The target is the Mll8095 protein from Hyphomicrobiales.

Target sequence: MEIGTMQGTIAFLCAVSLGSAAQADALSDSRGTWMRDDGNAKVSIAPCGQQLCATNLWIGDTSKGEQVGDMLIMTLRPASQGMLAGKAYDPKRNRTYSMTLTVKKGGLTTRGCIGAGLICKSVRWTPAK

Starting minibinder: DEELEGGPSPKELVKNLKEAVRLAPEMPAQSEQSKSDLEELKELYKTQKAKYKEVKAAKSPKERRKLANEMYREVEKARKQLENN

Structure prediction before any mutation:
Amino acid sequence: MEIGTMQGTIAFLCAVSLGSAAQADALSDSRGTWMRDDGNAKVSIAPCGQQLCATNLWIGDTSKGEQVGDMLIMTLRPASQGMLAGKAYDPKRNRTYSMTLTVKKGGLTTRGCIGAGLICKSVRWTPAK
Amino acid sequence: DEELEGGPSPKELVKNLKEAVRLAPEMPAQSEQSKSDLEELKELYKTQKAKYKEVKAAKSPKERRKLANEMYREVEKARKQLENN
């Protein structure tokens, strides 16, 4: 019972969250303003309750049905280092897609899938102002 | 020569293709390539629907399995092509 002083040291070991912070920070690192690699969309990714919401801030060509203010509600959980996985709900169309979001220095990649993962499309995003 | 991964049944494959054709125009990031990809996806659905009819009509488990494997291979090839377009 004389390890009471060493229990403070165990608390410092729990602060090894620096490694866990890299994985936990995927949610934090996904937040911000992002430009899609085709140059046609700028979105804000921010928390919305227990989820993440991507909101269109700017759309260049609106003729294909993308509009400013359109929102995608993402229910994502850490899956591996730098990766979130889960679902994305489009309330405008009442559709749910599977999605992964991978965060790396200089950008992020979203991979959206339909048809139970049969058809997927990956999109790169870079930070925007 | 990787081990073959489990996949949807031929019926489920066709259902998933039908759903993909219906939803693809609504995915974000539409482009000229997206229009071409949609036409490829529609053709894939058409061919796989027809091949599924052959699967249902197969007279033996061996022939059924052969036809189903052809469906899976063709869809996987198209899936990779569409993602790379």

Nothing was tested in the laboratory: every structure and every effect on binding described here is a computed prediction.

## Mutant 1: Glu26→Lys

With Glu26→Lys, the binder was predicted to hold the target more loosely than the starting design did. Glu26, in the binder's first helix, had rested against the target's Arg93 and formed a salt bridge with its Arg95. The mutant could not be placed reliably, plausibly because lysine brought a positive charge up to those arginines.

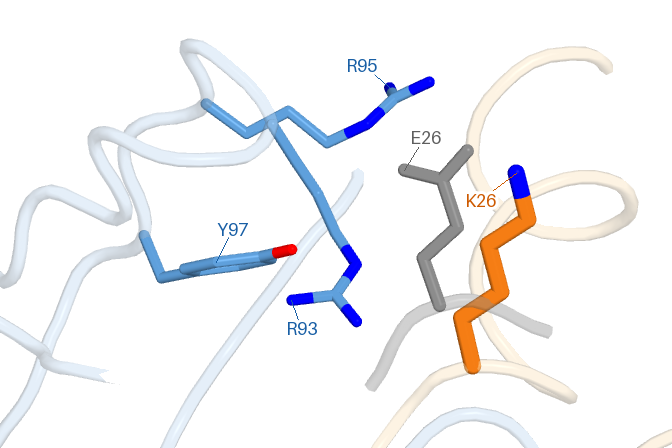
Glu26→Lys beside the target's Arg93, Arg95 and Tyr97, with the old side chain in gray, the new one in orange and target residues in blue. In every panel, a dashed line is a polar contact in that particular model; the text counts only contacts that most of the models share.

## Mutant 2: Glu83→His

The modelled interaction of the Glu83→His mutant lost strength against the running best, still the starting design. From the binder's third helix, Glu83 had paired with the target's Arg111 and touched its Cys120. Histidine cannot supply the negative half of that salt bridge, which may be why no dependable binding arrangement emerged.

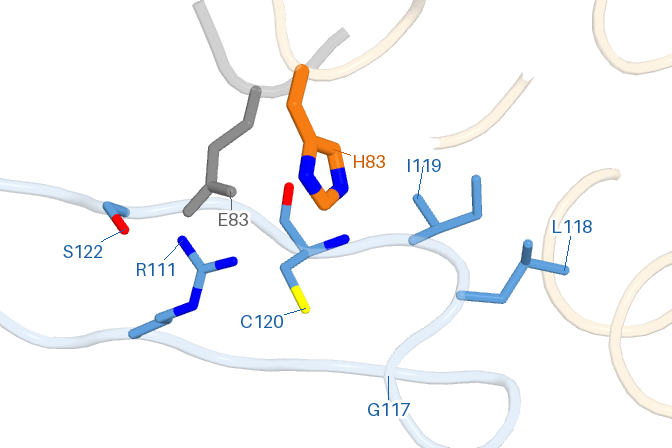
Glu83→His with the target's Arg111, Cys120 and Ser122.

## Mutant 3: Arg79→Leu

Arg79→Leu made the binder a worse partner in the prediction. Arg79, also in the third helix, lay against the target's Leu118 and close to the like charge of its Arg111. Leucine would remove that repulsion, yet the mutant's position on the target became uncertain. The arginine apparently contributed more than its charge cost.

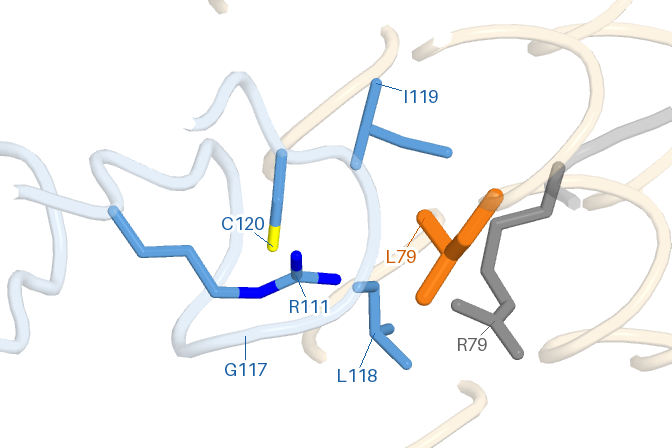
Arg79→Leu near the target's Arg111, Gly117 and Leu118.

## Mutant 4: Leu23→Asp

The binder carrying Leu23→Asp was predicted to bind more tightly and became the running best. In the first helix, Leu23 had touched the target's Arg95 and Ile114; aspartate kept only the Ile114 contact. Meanwhile, the binder's Arg22 no longer sat close to the target's Arg95. A small acidic residue may suit this positively charged neighborhood by easing repulsion, although it formed no salt bridge in this model.

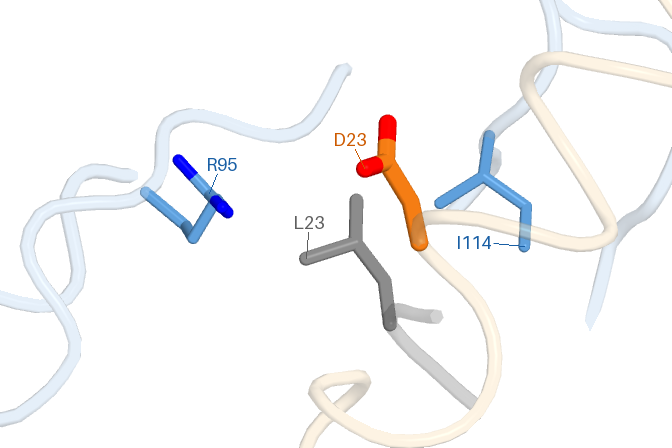
Leu23→Asp with the target's Arg95 and Ile114.

## Mutant 5: Met27→Pro

The interaction computed for Met27→Pro was far weaker than that of the running best. Met27, in the loop after the binder's first helix, had lain across the target's Tyr97 and Ile114. Proline lacks methionine's flexible hydrophobic reach and restricts the backbone, and either could explain why the mutant found no convincing placement.

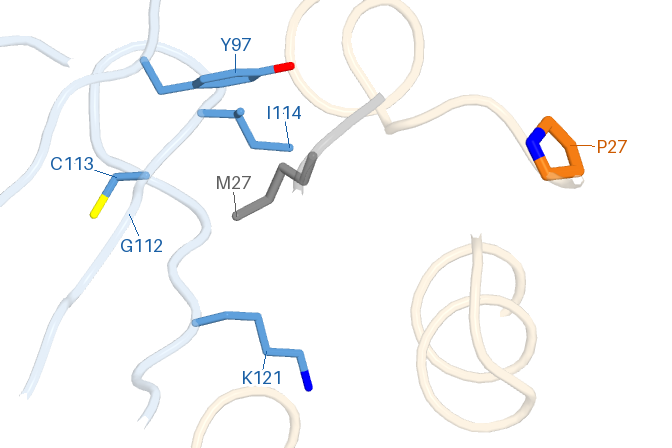
Met27→Pro, laid onto the earlier design's pose, with the target's Tyr97, Gly112 and Ile114.

## Mutant 6: Asn85→Gly

Asn85→Gly worsened predicted binding. The binder's last residue had only grazed the target's Lys121, and glycine made no lasting contact. Elsewhere, the binder's Asp23 gained a salt bridge to the target's Arg95, while its Glu83 lost a hydrogen bond to the target's Ser122. A more flexible chain end may have loosened the neighboring Glu83, and the new bridge evidently did not compensate.

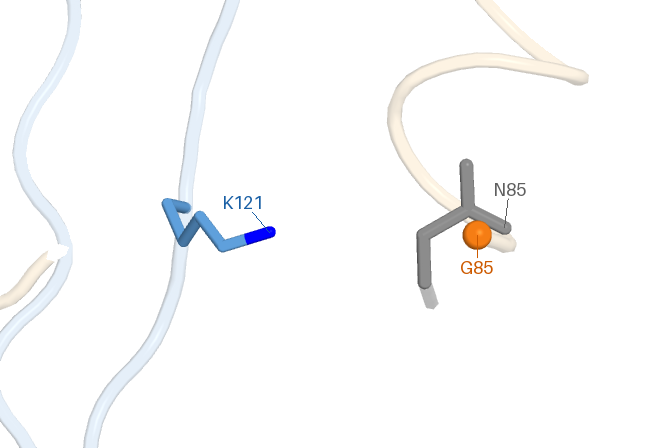
Asn85→Gly beside the target's Lys121.

## Mutant 7: Asp23→Tyr

With Asp23→Tyr, the binder was expected to attach more loosely. Tyrosine exchanged aspartate's contact with the target's Ile114 for packing and a hydrogen bond with its Arg95. However, the binder shifted, and its Leu13, Ala20 and Glu83 came away from the target's Leu118, Ile114 and Cys120, respectively. Accommodating the ring seems to have cost more across the interface than it earned locally.

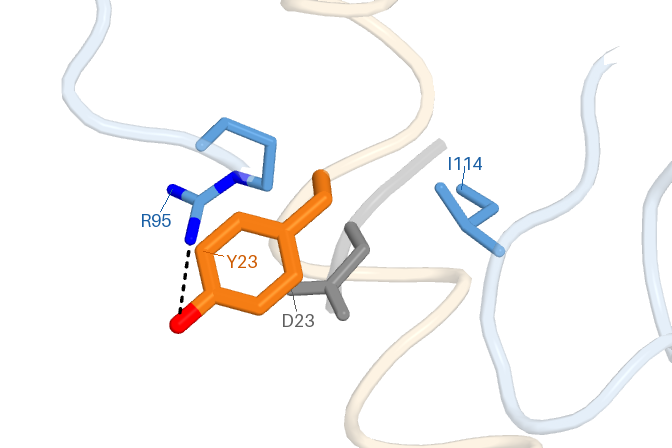
Asp23→Tyr with the target's Arg95 and Ile114.

## Mutant 8: Asn85→Tyr

The Asn85→Tyr mutant lost a great deal of predicted strength against the running best, and its binding geometry was left unresolved. Asparagine's faint contact with the target's Lys121 does not explain so large an effect. Both shrinking and enlarging this terminal binder residue had now been unfavorable.

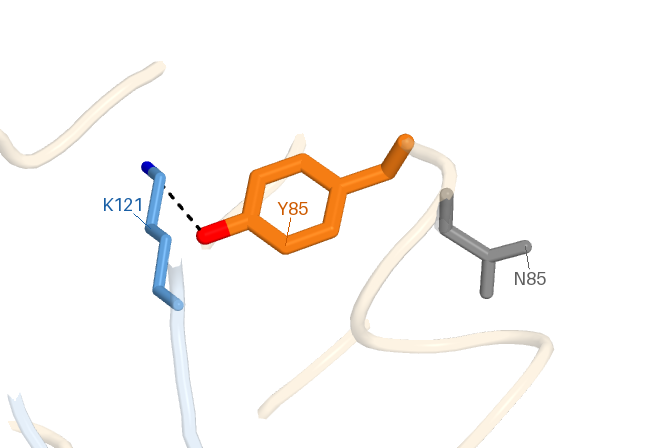
Asn85→Tyr next to the target's Lys121.

## Mutant 9: Asp37→Glu

Asp37→Glu made the binder bind far worse in the model. Asp37, in its second helix, had formed a salt bridge with the target's Lys121. Glutamate keeps the charge but extends it by a methylene group, and the mutant could not be docked with any certainty. The pairing may depend on reach as well as charge.

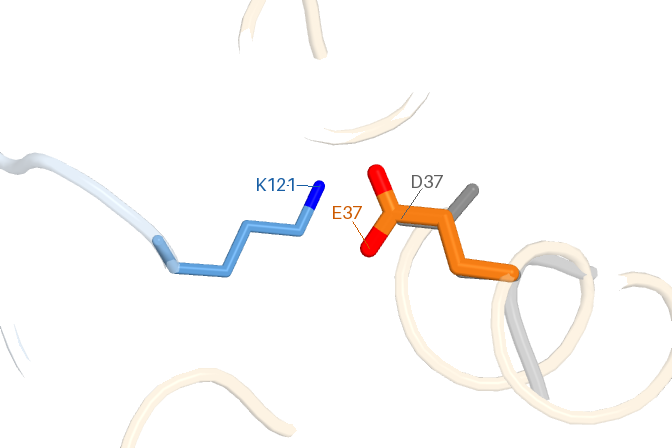
Asp37→Glu, laid onto the earlier design's pose, with the target's Lys121.

## Mutant 10: Arg79→Leu

Arg79→Leu, this time in the binder carrying Asp23, was predicted to loosen binding greatly, again leaving no trustworthy placement. Here Arg79 had both touched the target's Leu118 and hydrogen-bonded to the backbone of its Gly117 and Leu118. Leucine's side chain cannot make such bonds, which probably outweighed any relief from repulsion with the target's Arg111.

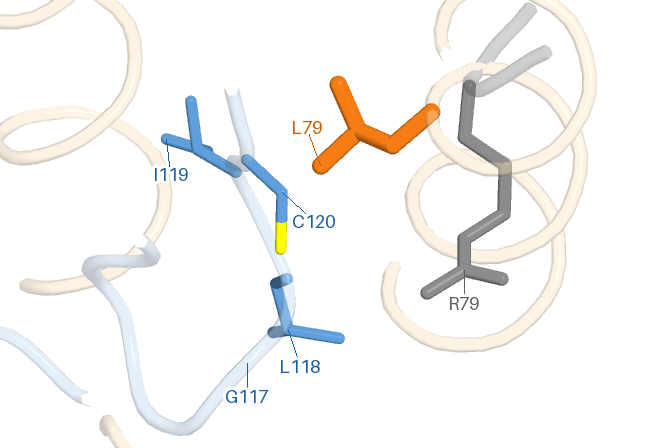
Arg79→Leu with the target's Gly117, Leu118, Ile119 and Cys120.

## Mutant 11: Asp23→Phe

The modelled interaction of the Asp23→Phe mutant fell far below the running best. Aspartate had fitted against the target's Ile114, whereas phenylalanine left the binder without a well-defined position. Leucine, tyrosine and phenylalanine had all fared worse than aspartate, suggesting a preference for small size, negative charge or both. Phenylalanine also lacked the hydrogen bond to the target's Arg95 that may have softened tyrosine's loss.

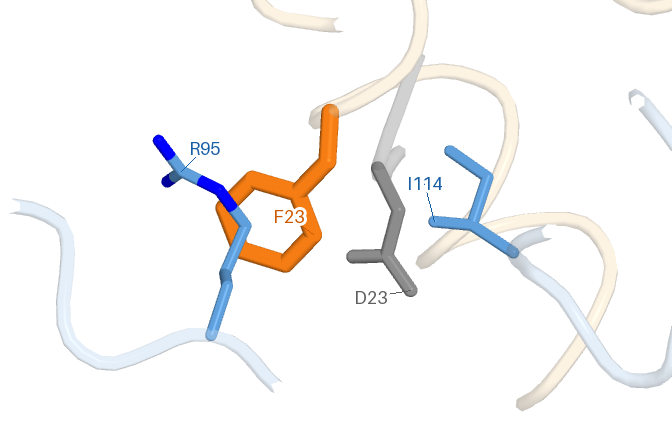
Asp23→Phe beside the target's Arg95 and Ile114.

## Mutant 12: Asn16→Tyr

Asn16→Tyr made predicted binding worse. From the binder's first helix, Asn16 had touched the target's Gly115 and Leu118. Tyrosine retained those contacts and also reached Ala116 in the target's loop. The contacts do not account for the decline, but they show that touching more of the target need not help.

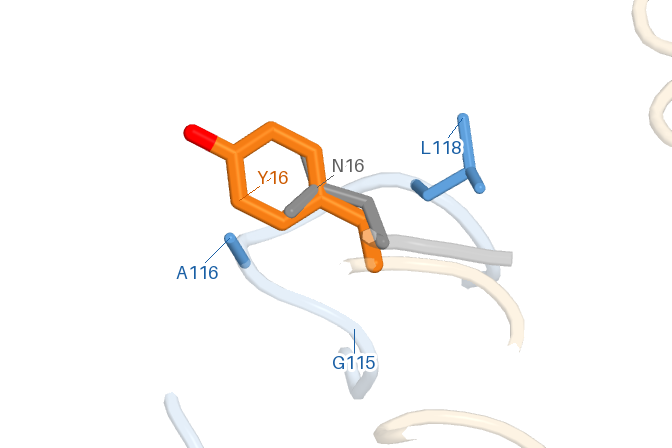
Asn16→Tyr with the target's Gly115, Ala116 and Leu118.

## Mutant 13: Val75→Tyr

The binder with Val75→Tyr was predicted to grip the target far more loosely. Val75, in the third helix, had nestled against the target's Leu118, as had the binder's Leu13 and Arg79. No credible complex emerged with tyrosine, probably because a large ring overfilled a space suited to a compact hydrophobic side chain.

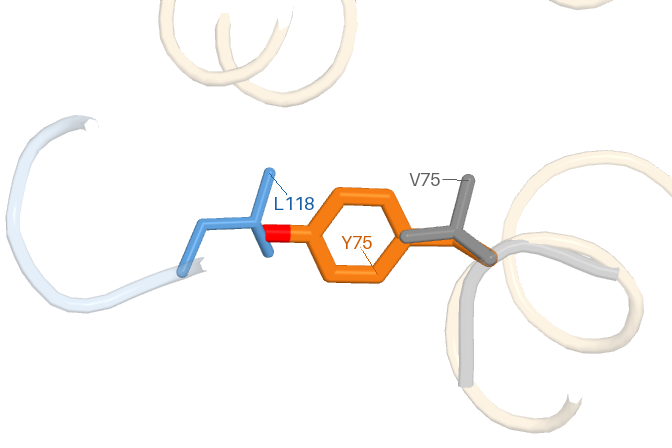
Val75→Tyr, laid onto the earlier design's pose, with the target's Leu118.

## Mutant 14: Asp37→Asn

The Asp37→Asn mutant lost computed strength against the running best. The salt bridge with the target's Lys121 dwindled to a glancing contact and the binder moved, its Glu83 trading a hydrogen bond to the target's Ser122 for one to the backbone of Cys120. Asparagine preserved size without charge, and glutamate had preserved charge without size, so the position appeared to need both.

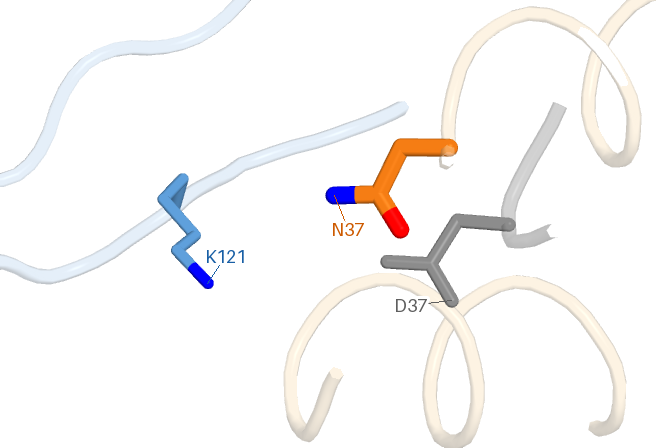
Asp37→Asn beside the target's Lys121.

## Mutant 15: Glu26→Pro

Glu26→Pro left the binder a poorer predicted partner. In the running best, Glu26 lay against the target's Arg95, and its backbone hydrogen-bonded to the target's Tyr97. The mutant sat differently, with proline touching the target's Ile114 instead. Like lysine earlier, proline removed an acid from a basic neighborhood, and it may also have distorted the end of the helix.

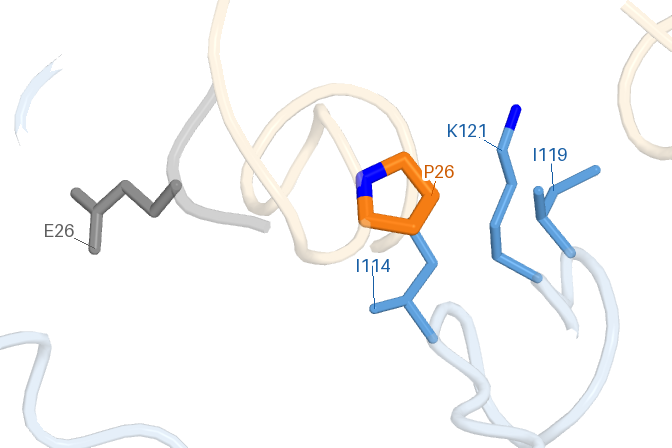
Glu26→Pro, with the old binder laid onto the new pose, and the target's Ile114, Ile119 and Lys121.

## Mutant 16: Gln33→Phe

With Gln33→Phe, the binder was predicted to bind more tightly, and this mutant became the running best. Gln33, in the loop before the second helix, had made no persistent contact, whereas phenylalanine settled against the target's Ile119 and Lys121. The binder shifted, bringing its Leu17 and Ala29 against the target's Ile119 and Glu66, respectively, and letting its Gln30 hydrogen-bond to the target's Asn56. The ring probably helped by covering available nonpolar surface, which lysine's long carbon chain can also provide.

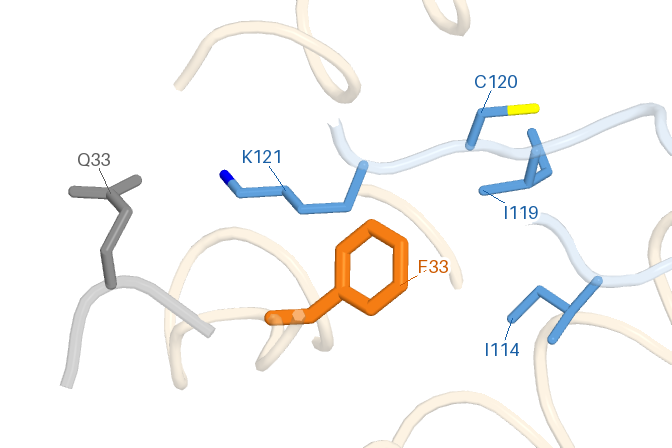
Gln33→Phe, with the old binder laid onto the new pose, and the target's Ile114, Ile119, Cys120 and Lys121.

## Mutant 17: Met27→Glu

The predicted interaction of the Met27→Glu mutant was weaker than that of the new running best. Methionine had covered the target's Tyr97, Gly112 and Ile114; glutamate met its Arg93 instead, in an altered orientation. The binder's Glu32, Phe33 and Leu82 gained contacts, but its Leu17 and Ala20 left the target's Ile119, and its Glu26 left the target's Arg95. Together with the proline result, this suggested that position 27 needed a long hydrophobic side chain.

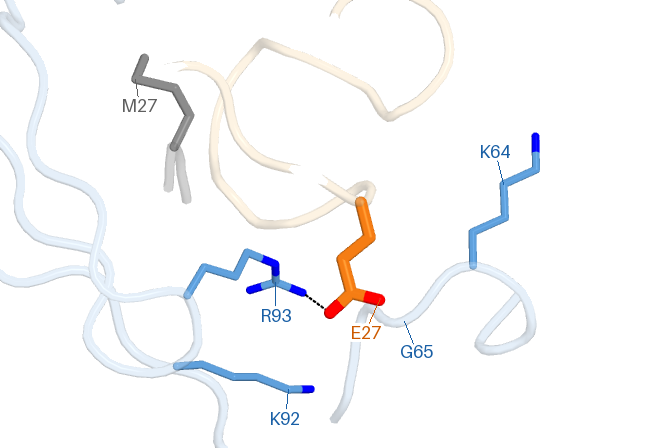
Met27→Glu, with the old binder laid onto the new pose, and the target's Lys64, Gly65, Lys92 and Arg93.

## Mutant 18: Ser31→Tyr

Ser31→Tyr made the binder bind far better in the prediction and was carried forward. Serine, in the same binder loop, had only skimmed the target's Tyr97, Gly112 and Lys121. Tyrosine pressed against these and the target's Met99, Thr110, Arg111 and Val123, and hydrogen-bonded to Thr110. Because glycine has no side chain, the strand surface at Gly112 plausibly offered a hollow for the ring.

Elsewhere, the binder's Phe33 reached the target's Ile114, and its Leu82 reached the target's Ile119. The binder's Gln30 moved from the target's Asn56 and Trp125 to its Arg36, and the binder's Asn85 lost a backbone hydrogen bond to the target's Lys121.

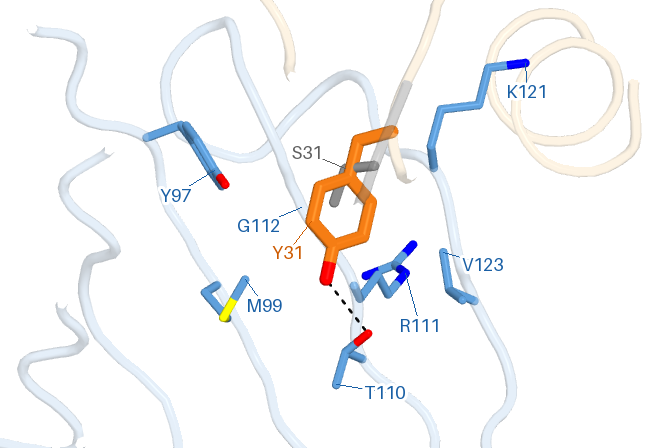
Ser31→Tyr among the target's Tyr97, Met99, Thr110, Gly112, Lys121 and Val123.

## Mutant 19: Tyr31→Phe

The binder with Tyr31→Phe was predicted to bind about as tightly as the running best, which kept its tyrosine. Phenylalanine still lay against the target's Tyr97, Met99 and Thr110 through Gly112, but exchanged Lys121 and Val123 for Leu72 and Ala88. The hydrogen bond to the target's Thr110 disappeared, and neighboring contacts rearranged. The ring, more than the hydroxyl, therefore seemed responsible for the gain over serine.

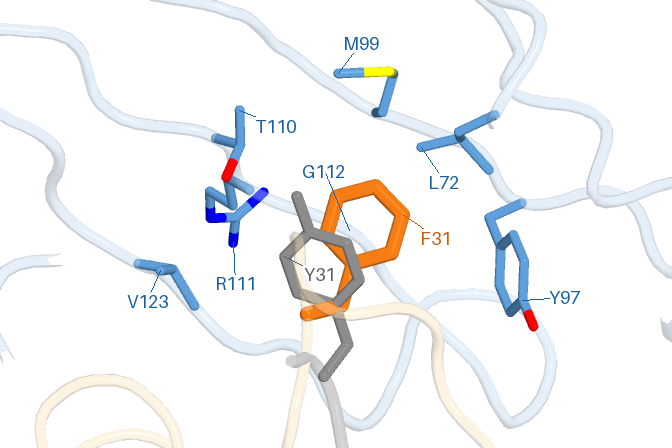
Tyr31→Phe with the target's Leu72, Tyr97, Met99, Thr110 and Gly112.

## The final design and the target's preferences

The best design overall combined Leu23→Asp + Ser31→Tyr + Gln33→Phe. It was predicted to bind far better than the starting design, with a confidently modelled interface.

Final sequence: DEELEGGPSPKELVKNLKEAVRDAPEMPAQYEFSKSDLEELKELYKTQKAKYKEVKAAKSPKERRKLANEMYREVEKARKQLENN

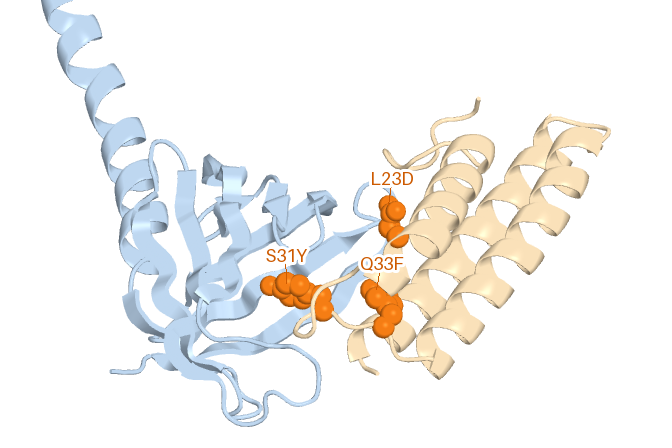
The final complex, with the target in pale blue, the binder in pale orange and the side chains that differ from the start as orange spheres.

The predictions favored a binder whose loop covered the target's strands with hydrophobic side chains. This meant tyrosine or phenylalanine at binder position 31 over the target's Tyr97, Met99 and Gly112, phenylalanine at 33 against its Ile114, Ile119 and Lys121, and methionine at 27 across its Tyr97 and Ile114. The binder's Leu13, Leu17, Ala20, Leu41, Val75 and Leu82 completed the packing around the target's Ile114, Leu118 and Ile119, though of these only Val75 was varied.

Around that patch, the predictions favored acidic binder residues facing the target's positive charges: Asp23 and Glu26 near Arg95, Asp37 paired with Lys121, and Glu83 paired with Arg111. The binder's Arg79 was worth keeping despite a nearby like charge, probably for its hydrogen bonds to the target's backbone.

The predictions disfavored aromatic rings at binder positions 16, 23, 75 and 85, proline at 26 or 27, glutamate at 27 and glycine at 85. They also argued against removing the interface's acidic charges or lengthening Asp37. Added bulk was favored only where a loop residue had made little contact and appeared to have open target surface within reach.